# Mutational notes on a minibinder against a NUDIX hydrolase

The target is a NUDIX hydrolase from the Parcubacteria group; the sequence shown may be one domain of it.

Target sequence: MKLIGIAVVILYDDNKKILMQQRGNDEKYYAGYWGCFGGHMENDETPKDALERELVEELEYKVKNPVLLVTNEFIDGDSKIVTHNFIEKYDKSQQLVQHEGKGYGWFTVDDALKLKITDLRRDTLLKARNFLDEC

Starting binder sequence: SKGMSPEELAELIVKRLSERLELSEKAKEAMREDLVWLLSEGFRDPISVAVGVLLAVFVEFAGSGSRREQEIIREIVEEVLG

Predicted starting complex, target first:
């Protein structure tokens, strides 16, 4: 059983809109689907280490204080996939620097739920909505 | 935007975008299709959805999208849908 760790973060703004990115239409898997920023954890990384590395690479954004929403697990063939889903208030003092080939936008959670997304992403967005609705 | 169909709104937005951005015919068609879909879907904030979706199409075909290009997209979407 191969273990694959993934860390992703939902950034939200002052209007409780969340940042989503679209996969390219020529991607091998989930072409055209909307998802969160993040990626695979490397060898000795904690989930937060992976977020720090990935968000600097993708957006030139330094993660500050991400909060864990949910950890998902599922089996895919001979692999166990573990995804750590975080949420963080976007630090607007940092300008997002878009890298080539990545489209993104800010959406209410309810609108994001209508985008082309996976079932796993849908579950995470529902938990993000609960988080954002609480005082 | 009252009295205009999603198709008519999409055509107007794409026309105005093409006046200010370099858009291939394939990019314009993709934008038109996505606009018709999103304007028919009943989103809570169709302006923000349109800006995000159109930027994603633009980046796919142009290879990049600047803050200025996002501002142009937002300005036109707000003019037509606002």
């Amino acid at each position: 059983m191969k273990l694959i760790g993934i860390a992703v973060v939902i950034l939200y703004d002052d209007n409780k809109k969340i940042l989503m990115q679209q996969r390219g239409n020529d991607e091998k898997y989930y072409a055209g689907y909307w998802g969160c920023f993040g990626g695979h954890m490397e060898n000795d990384e904690t989930p937060k280490d992976a977020l720090e590395r990935e968000l600097v690479e993708e957006l030139e954004y330094k993660v500050k204080n991400p909060v864990l929403l949910v950890t998902n697990e599922f089996i895919d063939g001979d692999s166990k996939i573990v995804t750590h889903n975080f949420i963080e208030k976007y630090d607007k003092s940092q300008q997002l620097v878009q890298h080539e080939g990545k489209g993104y936008g800010w959406f209410t959670v309810d609108d994001a739920l209508k985008l082309k997304i996976t079932d796993l992403r849908r579950d995470t967005l529902l938990k993000a909505r609960n988080f954002l609705d609480e005082c | 935007s009252k009295g205009m169909s999603p198709e008519e709104l999409a055509e107007l937005i794409v026309k105005r975008l093409s006046e200010r951005l370099e858009l291939s015919e394939k990019a314009k068609e993709a934008m038109r299709e996505d606009l018709v879909w999103l304007l028919s879907e009943g989103f809570r904030d169709p302006i923000s959805v349109a800006v995000g979706v159109l930027l994603a199409v633009f980046v796919e075909f142009a290879g990049s999208g600047s803050r200025r290009e996002q501002e142009i997209i937002r300005e036109i979407v707000e003019e037509v849908l606002g």

Every structure described here is a computed model, and whether a mutation strengthens, weakens or leaves binding unchanged is likewise a computational verdict, not a measurement.

## 1. Trial 1: F43T, R44E, D45N, A56S

This trial changes four binder residues of the starting design. Three sit in the loop before helix 3. F43 lies against target residues D111 and K114. R44 forms a salt bridge with D110, and its backbone hydrogen-bonds to D111. D45 forms a salt bridge with K17, and its backbone also hydrogen-bonds to D111. The fourth, A56 on helix 3, sits against Q22 and W34.

Predicted affinity decreases, so the starting design remains the best design so far. The model gives no trustworthy placement for the variant, so its new contacts cannot be read. A plausible reason is charge: R44E puts a negative side chain beside D110, and D45N removes the negative partner of K17. The trial cannot separate the four mutations.

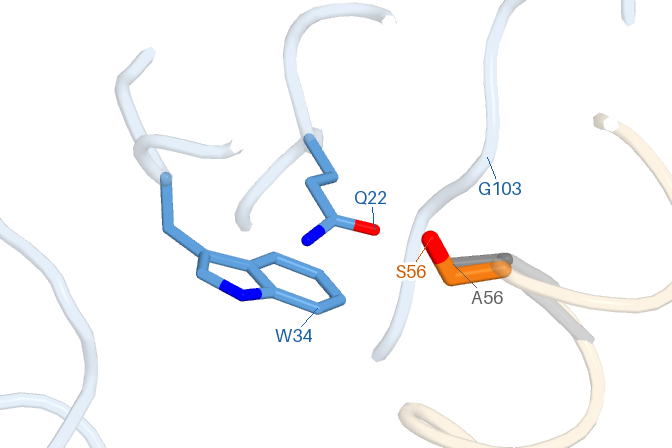
A56S on binder helix 3, with the old side chain in gray, the new one in orange and target residues Q22, W34 and G103 in blue; the variant is laid onto the earlier design's pose. Throughout, dashed lines are the polar contacts of just the one model drawn; the text goes by what most predictions agree on, which may be fewer bonds.

## 2. Trial 2: D45Y, A56G, E60V, Q70M

Again the starting design receives four mutations. D45 pairs with K17 and A56 rests against Q22 and W34, as before. E60, further along helix 3, hydrogen-bonds to N25 and lies against it. Q70, on helix 4, makes only slight contact with Y104.

The combination is predicted to destabilize the complex strongly, and none of it is kept. No dependable bound model is available. The likely cost is lost polar pairing, since tyrosine cannot replace the charge of D45 and valine cannot hydrogen-bond to N25 through its side chain. How much each mutation contributes is unknown.

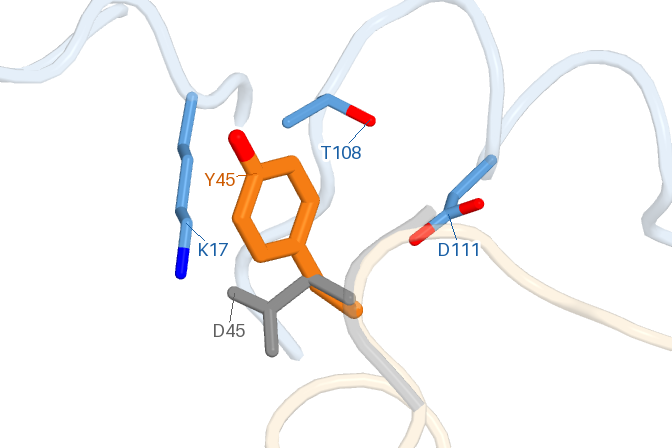
D45Y in the binder loop, near target residues K17, T108 and D111.

## 3. Trial 3: G65E

G65 lies in the loop between helices 3 and 4 of the binder, where it just reaches Q98 of the target. The single mutation G65E gives this glycine a long, negatively charged side chain.

Predicted affinity decreases, and the starting design stands. The bound arrangement of the variant is not modelled reliably, and the slight contact with Q98 does not explain the loss.

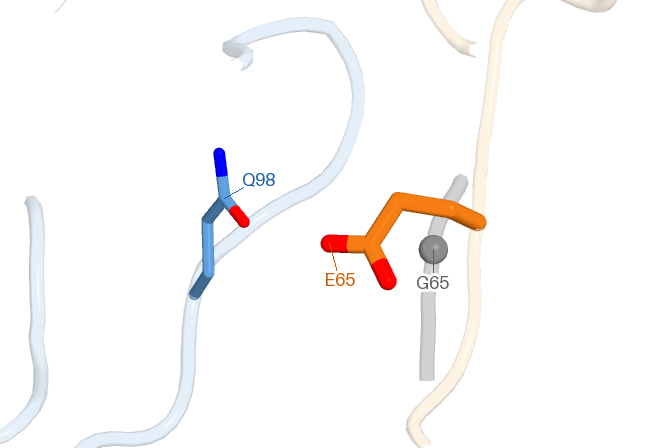
G65E in the loop before binder helix 4, near target residue Q98.

## 4. Trial 4: W37E

W37, on helix 2 of the binder, lightly touches K114 and L115 of the target. W37E exchanges a large aromatic side chain for a smaller, negatively charged one.

The mutation is predicted to destabilize the complex by a large margin, leaving the best design so far unchanged. With no reliable pose, the reason must be inferred: glutamate lacks the broad nonpolar surface that tryptophan can offer L115. The light contact seen beforehand hardly accounts for so large a drop.

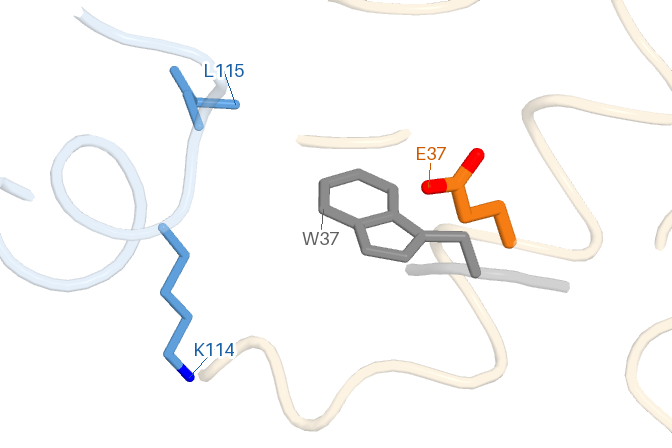
W37E on binder helix 2, near target residues K114 and L115.

## 5. Trial 5: G52M

G52 is on helix 3 of the binder, making slight contact with W34, Y104, G105 and F107. G52M places a long, flexible, nonpolar side chain there.

Predicted affinity decreases, and G52 is retained. The variant's pose is too uncertain to show where the methionine goes. Size offers a reasonable explanation: glycine has no side chain, and the surface facing it may have little room for one.

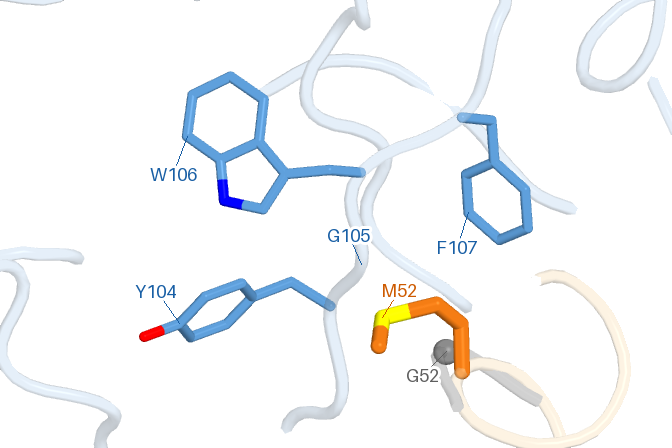
G52M on binder helix 3, near target residues Y104, G105, W106 and F107.

## 6. Trial 6: K15S, W37E, R44E, G65I

Four binder positions change together, still from the starting design. K15, on helix 1, has no lasting contact with the target. W37 grazes K114 and L115, R44 pairs with D110 while its backbone holds D111, and G65 just reaches Q98.

The set is predicted to destabilize the complex, so no mutation is carried forward. The model does not settle on a believable interface. R44E is a likely contributor, because it sets a negative charge near D110 and D111, but the grouped changes prevent any firm assignment.

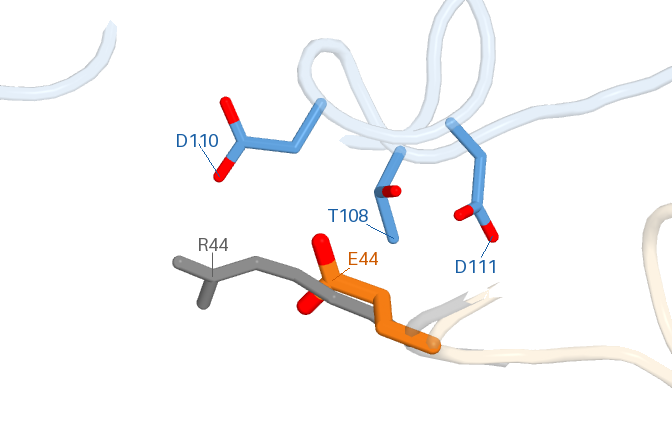
R44E in the binder loop, near target residues T108, D110 and D111.

## 7. Trial 7: G52L

The binder's G52 is mutated again, this time to leucine. In the starting design this helix 3 glycine comes close to W34, Y104, G105 and F107 without substantial contact. Leucine is nonpolar like methionine, but branched.

Predicted affinity decreases sharply, and the glycine stays. No interpretable contacts emerge for L52. The result is consistent with limited space at this position, where a branched side chain could be hard to accommodate.

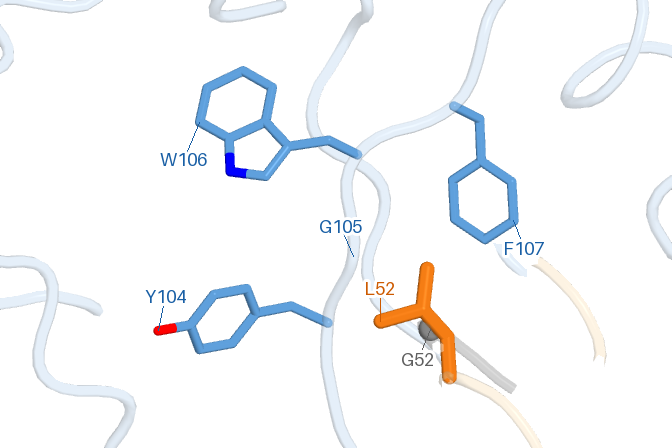
G52L on binder helix 3, near target residues Y104, G105, W106 and F107.

## 8. Trial 8: D45N

Here D45N is made alone on the starting design. The side chain of D45 forms a salt bridge with K17 of the target, while its backbone hydrogen-bonds to D111. Asparagine is close to aspartate in size, but neutral.

This small substitution is predicted to destabilize the complex strongly, and D45 is kept. The new pose is not reliable enough to list contacts. Because size hardly changes, loss of the negative charge facing K17 is the simplest explanation.

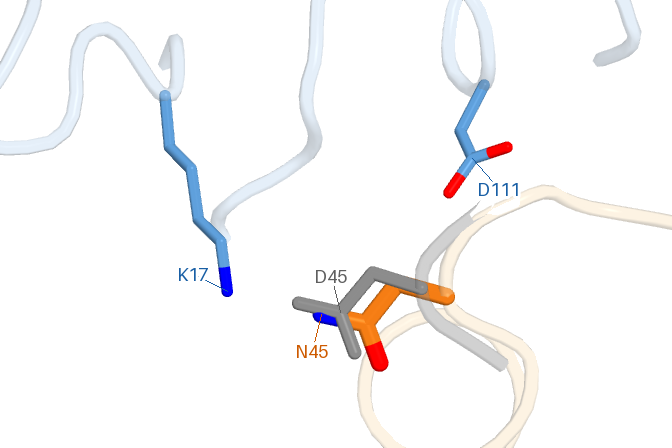
D45N in the binder loop, near target residues K17 and D111.

## 9. Trial 9: L55E

L55, on helix 3 of the binder, makes only marginal contact with the target's Y104. L55E replaces its nonpolar side chain with a charged one.

Predicted affinity decreases; the best design so far is still the starting design. Contacts for E55 cannot be assigned with confidence. A charged group probably suits the aromatic face of Y104 less well than a nonpolar one.

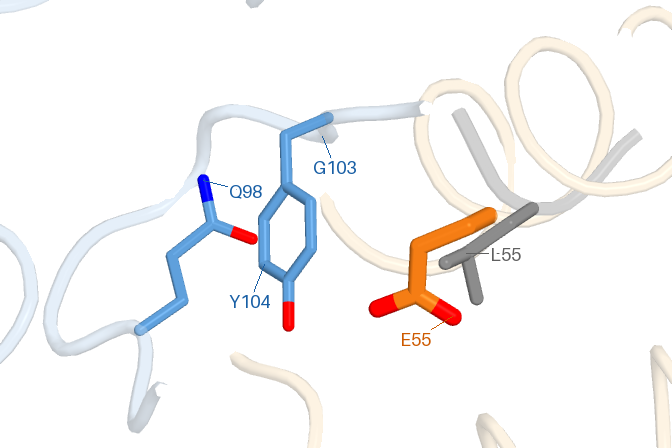
L55E on binder helix 3, near target residues Q98, G103 and Y104.

## 10. Trial 10: D34E

D34 is on helix 2 of the binder and has no lasting contact with the target. D34E keeps the negative charge and lengthens the side chain slightly.

The mutation is predicted to destabilize the complex by a wide margin, so D34 remains. The bound model is again unreliable. Nothing in the contacts explains the size of this effect.

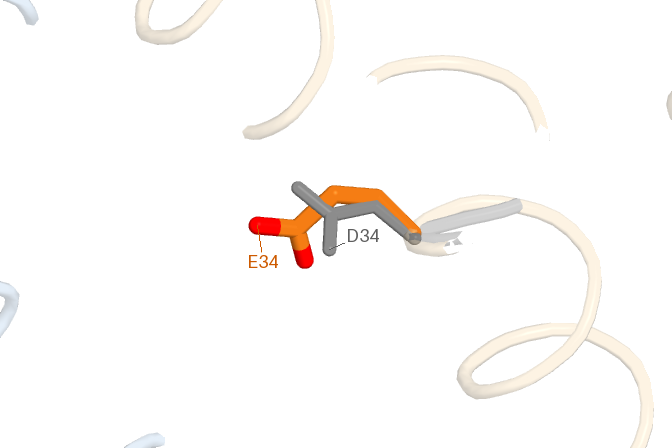
D34E on binder helix 2, laid onto the earlier design's pose, with no target residue close enough to be drawn.

## 11. Trial 11: A56Q

A56Q tests one helix 3 position of the binder by itself. The small alanine sits against Q22 and W34 of the target; glutamine is longer and polar.

Predicted affinity decreases greatly, and A56 is retained. Where the glutamine would settle is unclear from the model. Its extra length may be difficult to fit where alanine lies directly against the target.

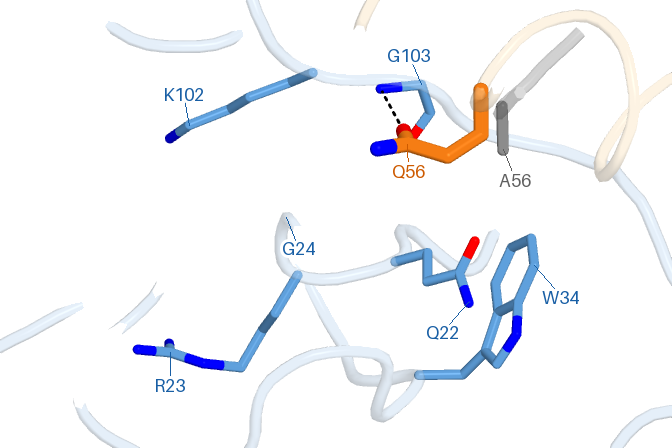
A56Q on binder helix 3, near target residues Q22, R23, G24, W34, K102 and G103.

## 12. Trial 12: L55F

The binder's L55 is now changed to phenylalanine, again from the starting design. The leucine has only marginal contact with Y104; the replacement is also nonpolar, but larger and aromatic.

L55F is predicted to stabilize the complex and is carried forward, making this variant the best design so far. F55 now rests firmly against Y104, and the side chain of R67 gains a hydrogen bond to the backbone of L96. The larger aromatic surface probably makes better use of Y104.

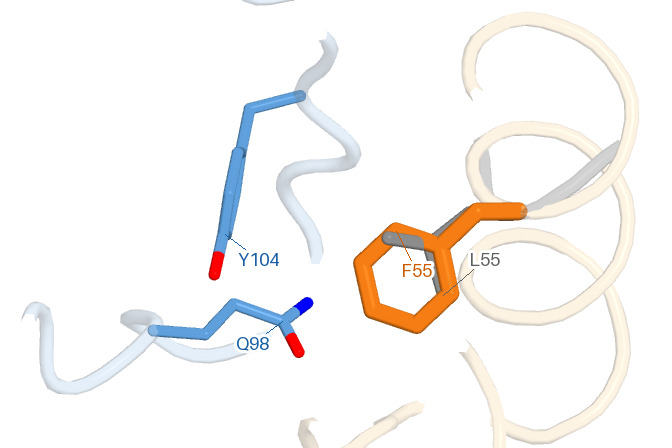
L55F on binder helix 3, near target residues Q98 and Y104.

## 13. Trial 13: E60Q

The next mutation is made on the design carrying L55F. E60, on binder helix 3, hydrogen-bonds to N25 of the target and lies against it. E60Q removes the negative charge while keeping a side chain of similar size.

Predicted affinity increases, and E60Q joins L55F in the best design so far. Q60 keeps both the hydrogen bond and the close contact with N25. These unchanged contacts do not explain the gain, though a neutral partner may suit the neutral N25 better.

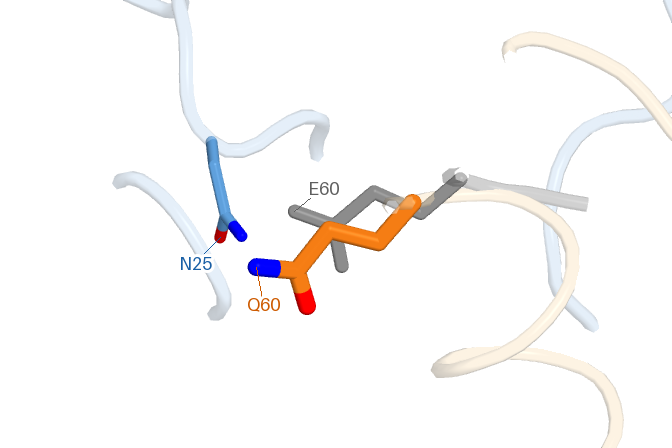
E60Q on binder helix 3, near target residue N25.

## 14. Trial 14: R44S, S48A, A56S, Q70R

Four mutations are added to the design with L55F and E60Q. R44 pairs with D110 and hydrogen-bonds to D111 through its backbone. S48, on helix 3, hydrogen-bonds to K17. A56 lies against Q22, W34 and G103, and Q70 on helix 4 rests against Y104.

Together they are predicted to stabilize the complex, and all four are carried forward. S44 keeps the backbone bond to D111 and adds one from its side chain, while A48 only skims K17 and W106. S56 hydrogen-bonds to Q22 and still touches W34 and G103. R70 hydrogen-bonds through its side chain to the backbone of Y104 and stays against that residue. R67 loses its bond to L96. The new polar contacts may outweigh the lost ones, but the gain cannot be credited to any single mutation.

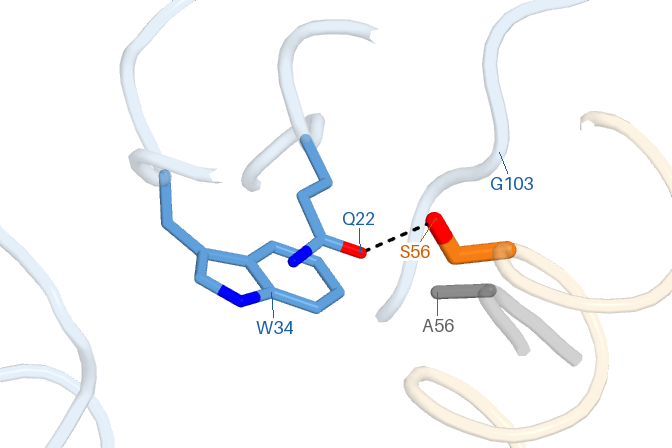
A56S on binder helix 3, near target residues Q22, W34 and G103.

## 15. Trial 15: D45N

D45N returns, now on the design that includes the four mutations just added. D45 still forms its salt bridge with K17 and its backbone hydrogen bond to D111.

Predicted affinity decreases strongly, and D45 stays. N45 keeps the backbone bond to D111 but loses the salt bridge. Q60 gains contact with N25, while F55 loses contact with G103. The missing charge pair with K17 is the most direct explanation, in line with the same mutation on the starting design.

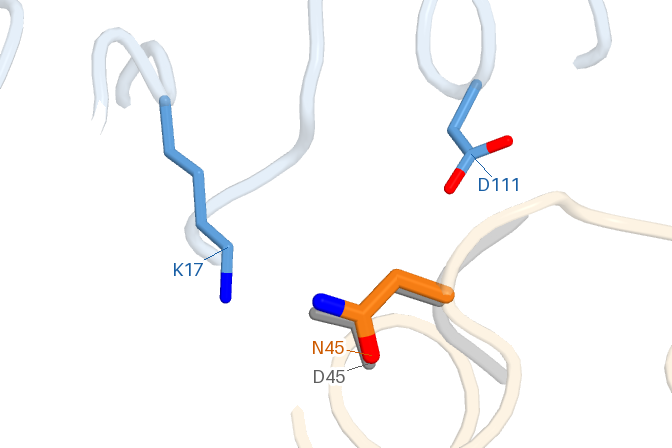
D45N in the binder loop, near target residues K17 and D111.

## 16. Trial 16: E41Q, G52A, F55E, R70Q

This set also starts from the best design so far. E41, on helix 2, lightly meets K114. G52 has slight contact with W34, Y104, G105 and F107. F55 lies against G103 and Y104, and the side chain of R70 hydrogen-bonds to the backbone of Y104.

The combination is predicted to destabilize the complex severely, and none of it is kept. The binder shifts on the target: E55 and Q70 have no stable contacts, A52 rests against F107, and Q41 still only brushes K114. D34 gains a hydrogen bond to Q22 and W37 settles against K114 and L115, but the D45 salt bridge with K17 and the V59 contact with G103 disappear. Loss of the aromatic contact at F55 is a likely factor, though the mutations are not separated.

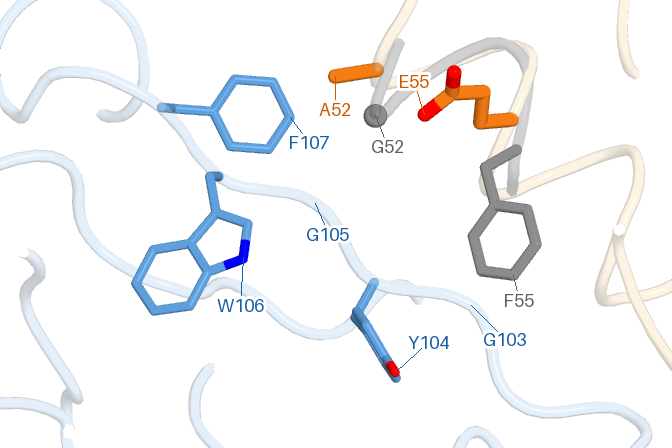
G52A and F55E on binder helix 3, near target residues G103, Y104, G105, W106 and F107.

## Final design

The overall best is the design reached with R44S, S48A, L55F, A56S, E60Q and Q70R. Its predicted affinity is much higher than that of the starting design, and its modelled interface is confident.

Final binder sequence: SKGMSPEELAELIVKRLSERLELSEKAKEAMREDLVWLLSEGFSDPIAVAVGVLFSVFVQFAGSGSRREREIIREIVEEVLG

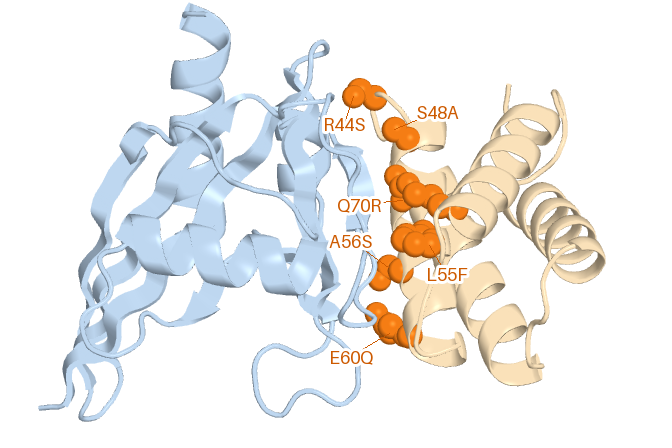
The whole final complex, with the target in pale blue, the binder in pale orange and the side chains that differ from the start shown as orange spheres.

## What this target wants from a binder

The predictions favor a negative charge at binder position 45, facing K17: D45N fails alone on two backgrounds, and D45Y fails within a group. They favor a large aromatic side chain at position 55, against Y104 and G103. L55F helps alone, L55E hurts alone, and F55E appears in a losing set.

Position 56 favors a small side chain near Q22 and W34. Alanine and serine both occur in improved designs, though A56S also appears in a losing group; A56Q fails alone. At position 60, a neutral side chain able to hydrogen-bond to N25 is favored, since E60Q helps alone.

Evidence is less direct elsewhere. S44 beside D111 and R70 beside Y104 belong to the final interface, but they arrived together with other mutations. R44E occurs only in losing groups, so a negative charge near D110 and D111 looks unwise. F43, V49, V59 and R67 also contribute contacts, yet their side-chain preferences are largely untested.

The predictions advise against adding bulk at G52, where methionine and leucine each fail alone, and against replacing W37 with glutamate. Keeping D34 and G65 is also favored, although the contacts do not show why.